# A nanobody interface on a MarR family regulator

The nanobody covers a mostly helical surface on a MarR family transcriptional regulator from Rhodovulum sulfidophilum. One part is an aromatic patch with two phenylalanines. The other is a helix that carries basic side chains followed by nonpolar ones.

Target sequence: MTGGQLEAFARSDLAAAVLMERIVRGAYDTRNSSEIQPLQWSILRYLDGFAEDRCTLTLITSFLGLTHAPVSRAVRTMRDRGLVRQRSHPRDARSAIISLTEAGRSALELDPIRKIALLLGTLPDADRSAIKRALRSIAIELAS

Starting nanobody: EVQLVESGGGLVQAGGSLRLSCVASGIDISNTDMAWYRQPPGNERDWVATIEPDGTDYADSVKGRFTVSRDNAKNTLYLQMNSLEPEDTATYYCWDDLVLIWGQGTLVTVSS

Predicted complex (target, then binder):
């Protein structure tokens, strides 16, 4: 399906792009009523991956490329569910630090994106390198 | 906020060396995949080098002359460029796979 801004593409390339979408959506698909939504998973991964003094609402918002309101609401929901805690920034009392609780760290062990990462790790080294390089090239074009 | 800032570019004679820096702020780069790209005047952006937690990789045109490294304490990615050639003239950019952003670039001009 080509539009005015999209020229032409091979059907097999469209199928590959749809497969990528299905892989990510399928990872987040839960058969139970999961309490953790994709944005909340992104926040959990951020809190696990960045230094404590970088775990402020402003920096999380900037990192995710979103506006403040949806991220603030997500953090509030996660705090109410015991996944994160919030306290004053040690060097700036006007800022708050968000950190993982023990429950948040335990929940992150079940992160659906980690399952995809583990599967990538089972591929032959040549395939792992090729897919990372290809994904980077596509991501770069879309970020322009 | 989250930024990548390249520096260290300039004018250098062929055969010379430069070291580029990319300072990250707002993120910890210590276990991310990062890359250097370059854009020659009037041309498309080309991949130069990648650094991962467990290794590095280089474009054929720069192998043996360029070395990518990082200093986790300074949150900085480096590109050491030796034996520079006029074909290396370009604006050099760093890229981080986790945050999906570019720096503003630093111009390297190699004169004969």
């Amino acid at each position: 399906m080509t539009g005015g801004q999209l020229e032409a593409f091979a059907r097999s390339d469209l199928a590959a792009a749809v497969l990528m979408e299905r892989i990510v959506r399928g990872a987040y698909d839960t058969r139970n009523s999961s309490e953790i939504q994709p944005l909340q998973w992104s926040i959990l991964r951020y809190l696990d991956g960045f230094a404590e003094d970088r775990c402020t609402l402003t920096l999380i918002t900037s990192f995710l490329g979103l506006t403040h309101a949806p991220v603030s609401r997500a953090v509030r929901t996660m705090r109410d569910r015991g996944l994160v805690r919030q306290r004053s920034h040690p060097r700036d009392a006007r800022s708050a630090i968000i950190s993982l609780t023990e429950a948040g760290r335990s929940a992150l062990e079940l992160d659906p994106i980690r399952k995809i990462a583990l599967l990538l790790g089972t591929l032959p080294d040549a395939d792992r390198s090729a897919i990372k390089r290809a994904l980077r090239s596509i991501a770069i074009e879309l970020a322009s | 906020e989250v930024q990548l800032v390249e520096s260290g570019g300039g004018l250098v004679q062929a055969g010379g060396s430069l070291r580029l820096s990319c300072v990250a702020s707002g993120i910890d780069i210590s276990n991310t995949d990062m890359a250097w790209y370059r854009q020659p005047p009037g041309n498309e952006r080309d991949w130069v080098a990648t650094i991962e937690p467990d290794g590095t990789d280089y474009a054929d045109s720069v192998k043996g002359r360029f070395t990518v490294s990082r200093d986790n304490a300074k949150n900085t990615l480096y590109l050491q460029m030796n034996s520079l050639e006029p074909e290396d003239t370009a604006t050099y950019y760093c890229w981080d796979d986790l945050v999906l952003i570019w720096g503003q670039g630093t111009l390297v001009t190699v004169s004969s």

Residues are numbered sequentially along each chain, not by an antibody scheme. Every structure and binding outcome here comes from computation, with no experimental measurement behind it. Each candidate is made from, and compared with, the best design so far, called the parent.

## CDR1 and CDR3 at the aromatic patch

The first candidate, A35->R + L98->G, underperforms the starting design in silico by a wide margin. In the parent, binder A35 grazes target R136 and binder L98 rests on target F63. The candidate cannot be placed reliably on the target. Charge repulsion between the arginines and a looser CDR3 are both possible causes.

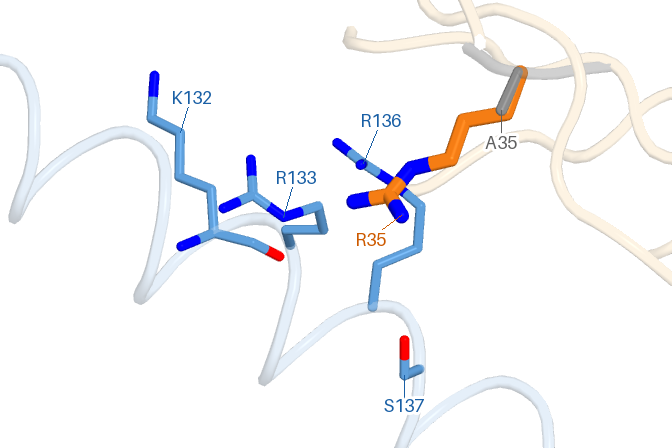
A35->R is overlaid on the parent's pose near target K132, R133, R136 and S137, with the old side chain gray, the new one orange and target residues blue. The close-ups each come from a single predicted structure, whose polar contacts are dashed; the description keeps to bonds found in a majority of the models.

With I27->Q + D97->S, computed binding goes down. The parent sets I27 against target F50 and uses D97 for a salt bridge to target R136. No dependable pose emerges, and removing either the hydrophobic group or the charge could be responsible.

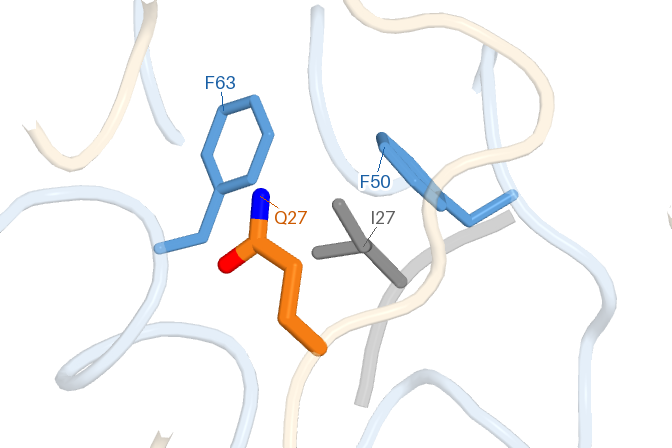
I27->Q is shown beside target F50 and F63.

L98->S outperforms the starting design in silico and becomes the parent. The serine still lies against target F63, and binder N31 gains a contact with target G49. A smaller side chain may let CDR1 settle closer to the patch.

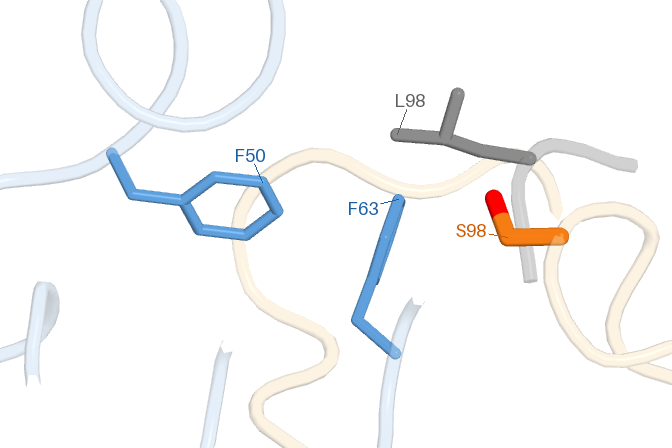
L98->S is shown with target F50 and F63.

For G26->M + V99->D, computed binding drops sharply. In the parent, G26 makes a backbone hydrogen bond to target S62 and V99 leans on target F63. The candidate has no well-defined placement. A carboxylate beside a phenyl ring is plausibly costly, although the methionine may also contribute.

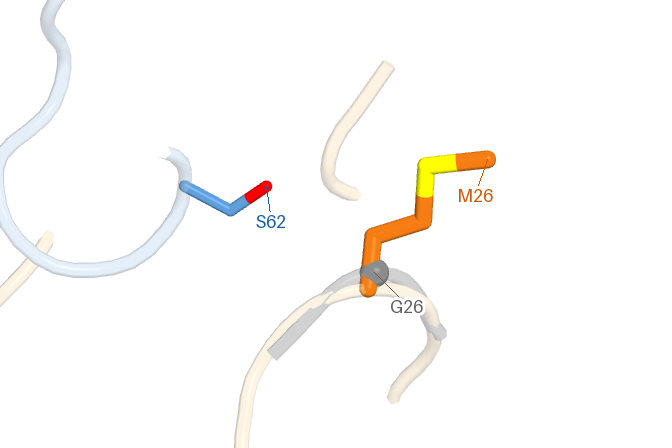
G26->M is overlaid on the parent's pose next to target S62.

D28->F + T50->Y leaves computed binding about level, and neither mutation is kept. Binder F28 retains contact with target F50 and R54 and reaches L59, but cannot form the aspartate's salt bridge to R54. Binder Y50 lies against target R136 and hydrogen bonds to it, where threonine only brushed it. Binder G26 also loses its bond to target S62, so gains and losses may cancel.

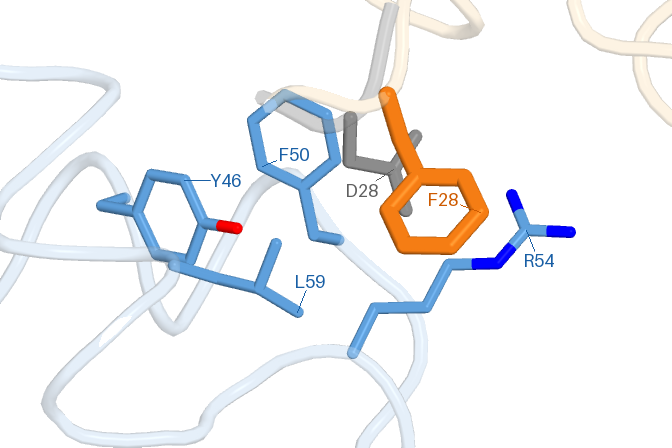
D28->F is shown among target Y46, F50, R54 and L59.

With G26->D + D33->T, computed binding goes up, and both mutations carry forward. Binder D26 keeps the backbone hydrogen bond to target S62, while T33, like the aspartate it replaces, only skims target R136. Binder T32 loses its contact with target F63. These contacts do not explain the gain, and this comparison cannot assign it to either mutation.

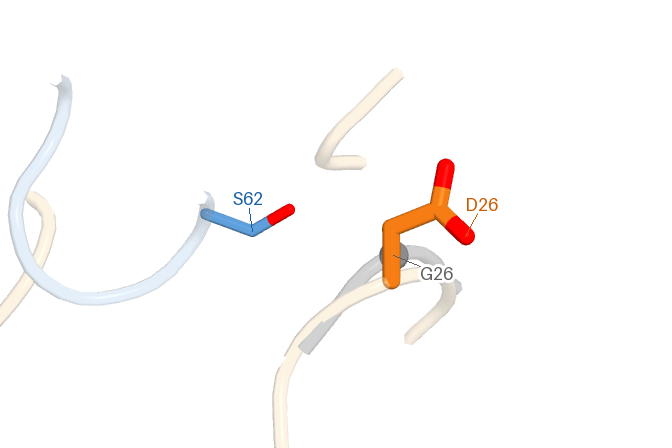
G26->D is shown next to target S62.

## CDR2 and the edges of the aromatic patch

E52->D + S98->V underperforms the parent in silico. One methylene shorter than glutamate, binder D52 no longer forms a salt bridge with target K132. Binder V98 still meets target F63, but the packing of binder N31 on target G49 disappears, as it was absent with leucine at 98. Lost reach or added bulk could account for the result.

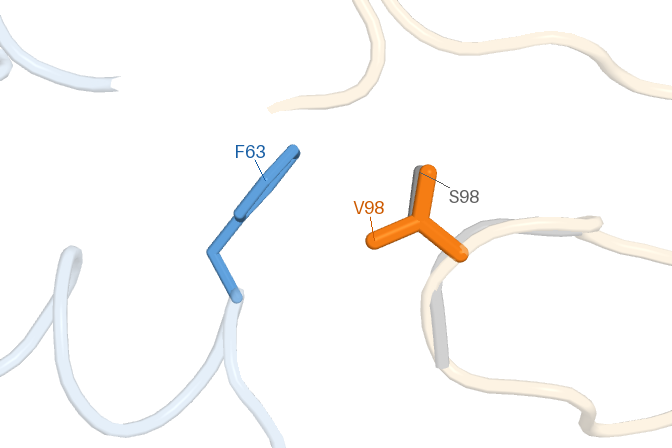
S98->V is shown against target F63.

S30->P lowers computed binding. Binder S30 has only a marginal contact with target F50, and proline makes no consistent contact at all. Neighbouring binder N31 stops packing against target G49, suggesting that proline's restricted backbone disturbs the shape of CDR1.

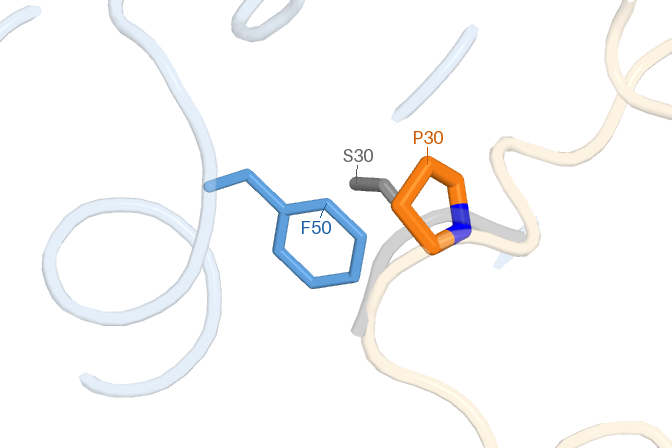
S30->P is shown near target F50.

The candidate D26->R + N31->D underperforms heavily in silico. Binder R26 loses the backbone bond to target S62 and merely grazes L59. Binder N31 had hydrogen bonded to the backbone of target G49 and nestled against G49 and F50, whereas D31 hardly reaches G49. The salt bridge from binder E52 to target K132 also goes. Aspartate lacks asparagine's amide donor, and arginine may be repelled by target R54, so either mutation could do harm.

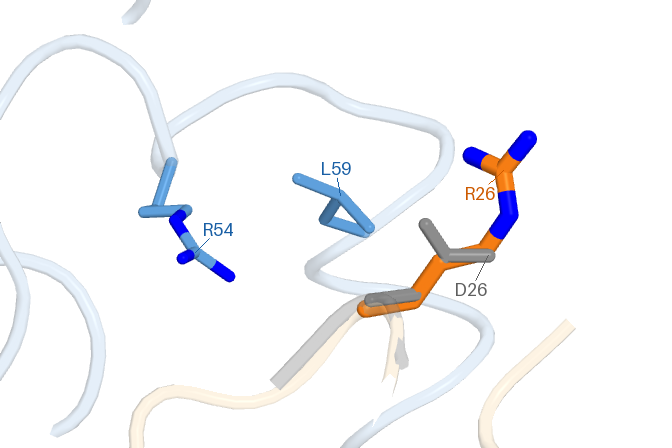
D26->R is shown near target R54 and L59, with the parent overlaid on the candidate's pose.

## CDR3 and the basic helix

D97->E + V99->L raises computed binding, and this candidate becomes the parent. Binder E97 keeps the salt bridge to target R136 without the aspartate's close packing. Binder L99 trades valine's firm contact with target F63 for light contacts along S62 to G65. Elsewhere, binder E52 gains a salt bridge to target R136, binder T32 returns to target F63, and binder L100 meets target A139. In exchange, binder Y37 leaves target R136, and binder W95 leaves target A139 and A143. The longer acid may let the nanobody sit differently along the helix.

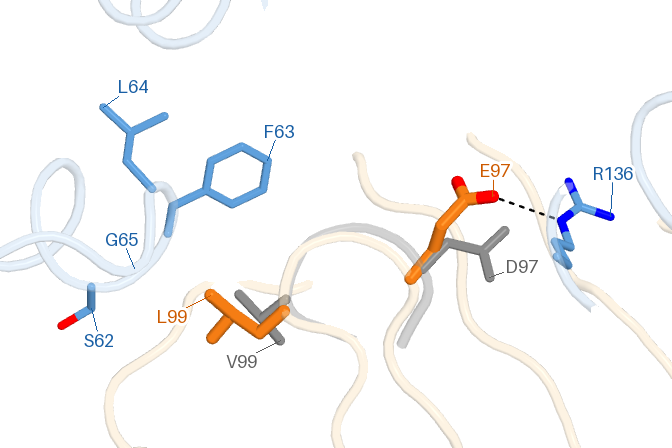
D97->E + V99->L is shown with target S62, F63, L64, G65 and R136.

E97->D on its own underperforms in silico. Binder D97 still bridges to target R136 and packs against it again, while binder W95 recovers target A139 and A143. However, binder L100 loses both alanines and binder E52 loses its bridge to R136. This reversion isolates a benefit of glutamate, probably because its length allows two acids to share the arginine and L100 to reach the helix.

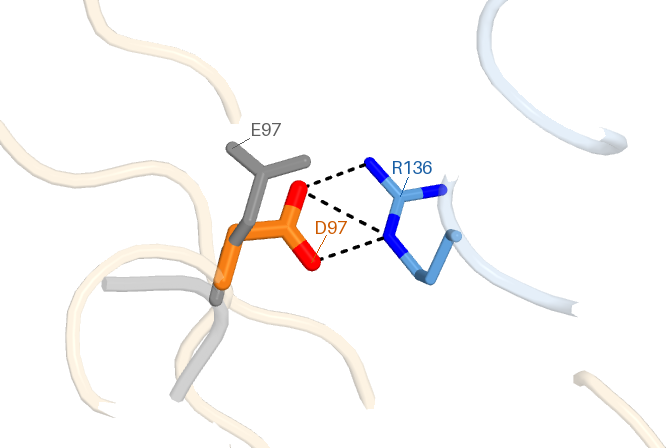
E97->D is shown beside target R136.

Computed binding goes down with D57->A + E97->D. Alanine removes the salt bridge from binder D57 to target R133, and binder W47 also loses that arginine. D97 holds target R136, but binder E52 again lets go of it, and binder L100 leaves target A139. Since E97->D alone gives a comparable decline, the value of D57 remains unresolved.

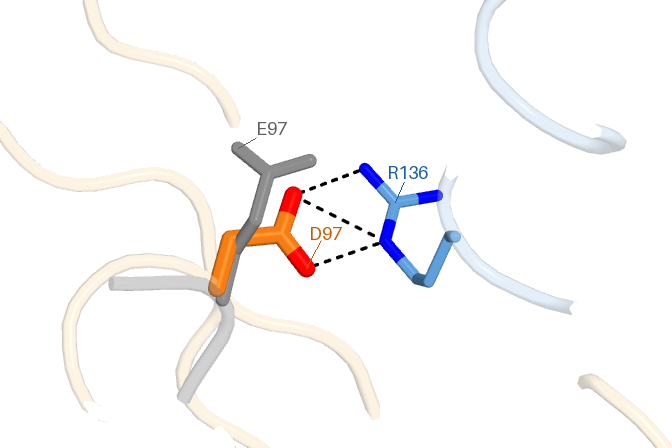
The E97->D mutation of this pair is shown with target R136.

D26->G + E97->D sends computed binding far down. Binder G26 only brushes target L59 and S62, without the backbone hydrogen bond. D97 keeps its salt bridge, with the same losses at binder E52 and L100 as in the single reversion. Added packing, including binder L99 on target F63, does not compensate. The larger fall suggests that D26 matters, perhaps by steadying the loop, since the more flexible glycine makes the same bond in an earlier parent.

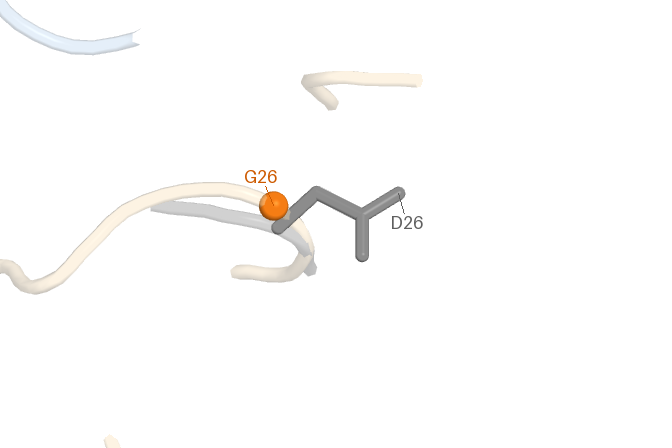
D26->G is shown with no target residue close enough to be drawn.

## The loops around target F50 and F63

The pair D28->T + S98->N underperforms the parent in silico. Binder T28 gives up the salt bridge to target R54 and the packing on F50, leaving faint contacts with A51 and R54. Binder residue 98 moves from target F63 to F50. The nanobody shifts, bringing its L99 onto F63 and taking its I27 off, and the hydrogen bonds to target S62 and G49 are lost. Either mutation could start this rearrangement.

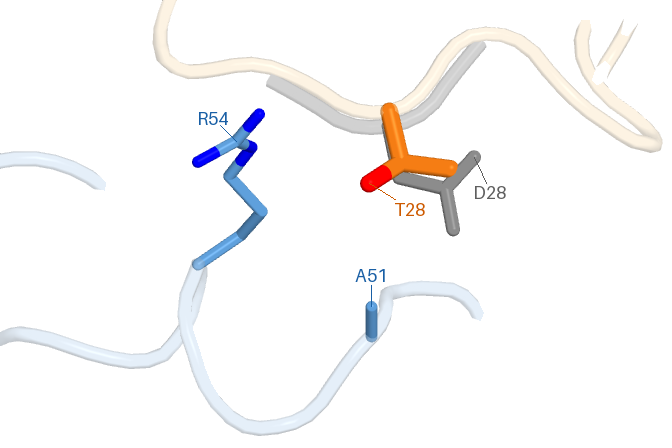
D28->T is shown near target A51 and R54, with the parent overlaid on the candidate's pose.

With W95->F + L99->K, computed binding falls steeply. In the parent, W95 lies across target R136 and I140, and L99 skirts target S62 to G65. No trustworthy complex is predicted for the candidate. The smaller ring may cover the helix less well, and lysine may be poorly accommodated beside target F63.

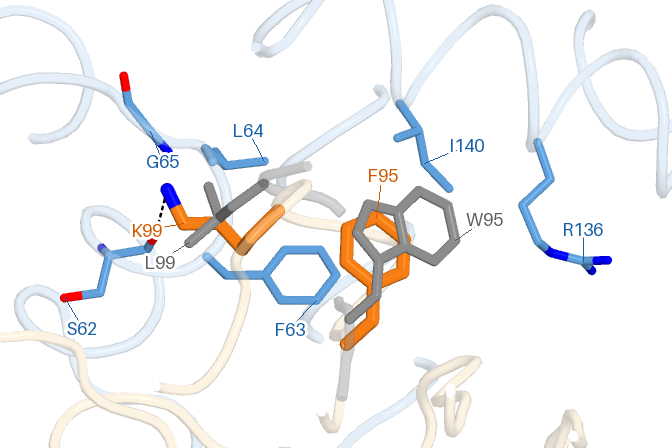
W95->F + L99->K is shown with target S62 to G65, R136 and I140.

L99->T performs on a par with the parent in silico, so leucine stays. Threonine touches target S62 and F63 as lightly as leucine does, without reaching L64 or G65. Binder V2 gains a contact with target S62, while binder L100 loses target A139. This peripheral position appears to tolerate a smaller, neutral side chain.

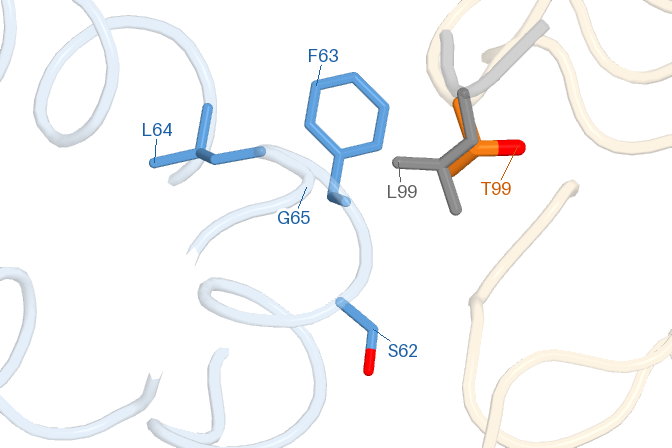
L99->T is shown alongside target S62, F63, L64 and G65.

## The interface as a whole

The best design carries G26->D + D33->T + D97->E + L98->S + V99->L. It outperforms the starting nanobody in silico by a large margin, and its interface is predicted with confidence.

Its sequence: EVQLVESGGGLVQAGGSLRLSCVASDIDISNTTMAWYRQPPGNERDWVATIEPDGTDYADSVKGRFTVSRDNAKNTLYLQMNSLEPEDTATYYCWDESLLIWGQGTLVTVSS

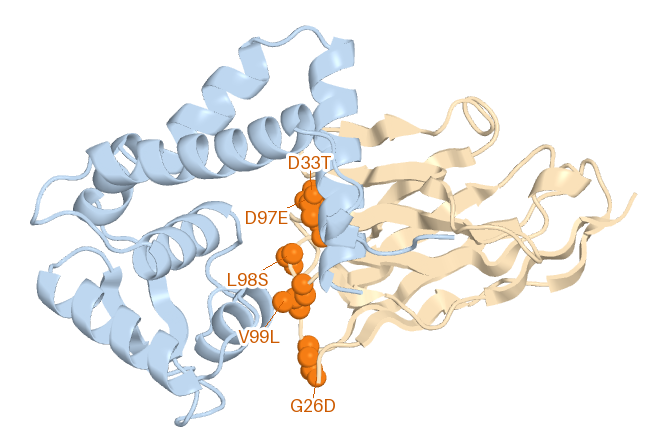
The whole complex is shown with the target pale blue, the binder pale orange and the side chains that differ from the start as orange spheres.

On the basic helix, the predictions favor acids with enough reach. Binder E97 pairs with target R136, and binder E52 with both K132 and R136. Binder D57 and W47 engage target R133, although their importance is less certain. The nonpolar end of the helix takes large hydrophobic groups, with binder Y37, W95 and W102 around target I140, and binder L100 over target A139 and A143.

At the aromatic patch, the predictions favor a closely fitted CDR1. Binder I27 and T32 cover target F63, and binder D28 pairs with target R54. Binder N31 hydrogen bonds to the backbone of target G49, and binder D26 makes a backbone bond to target S62. In CDR3, a small serine is preferred to leucine at 98, while 99 accepts leucine or threonine.

The clearest choices to avoid in the binder are proline at 30 and the shorter acid at 97, followed by glycine at 26. The predictions also disfavor candidates with a charge at 99, arginine at 26 or 35, aspartate at 31 or 52, or a smaller ring at 95, but each of these is seen only alongside another mutation.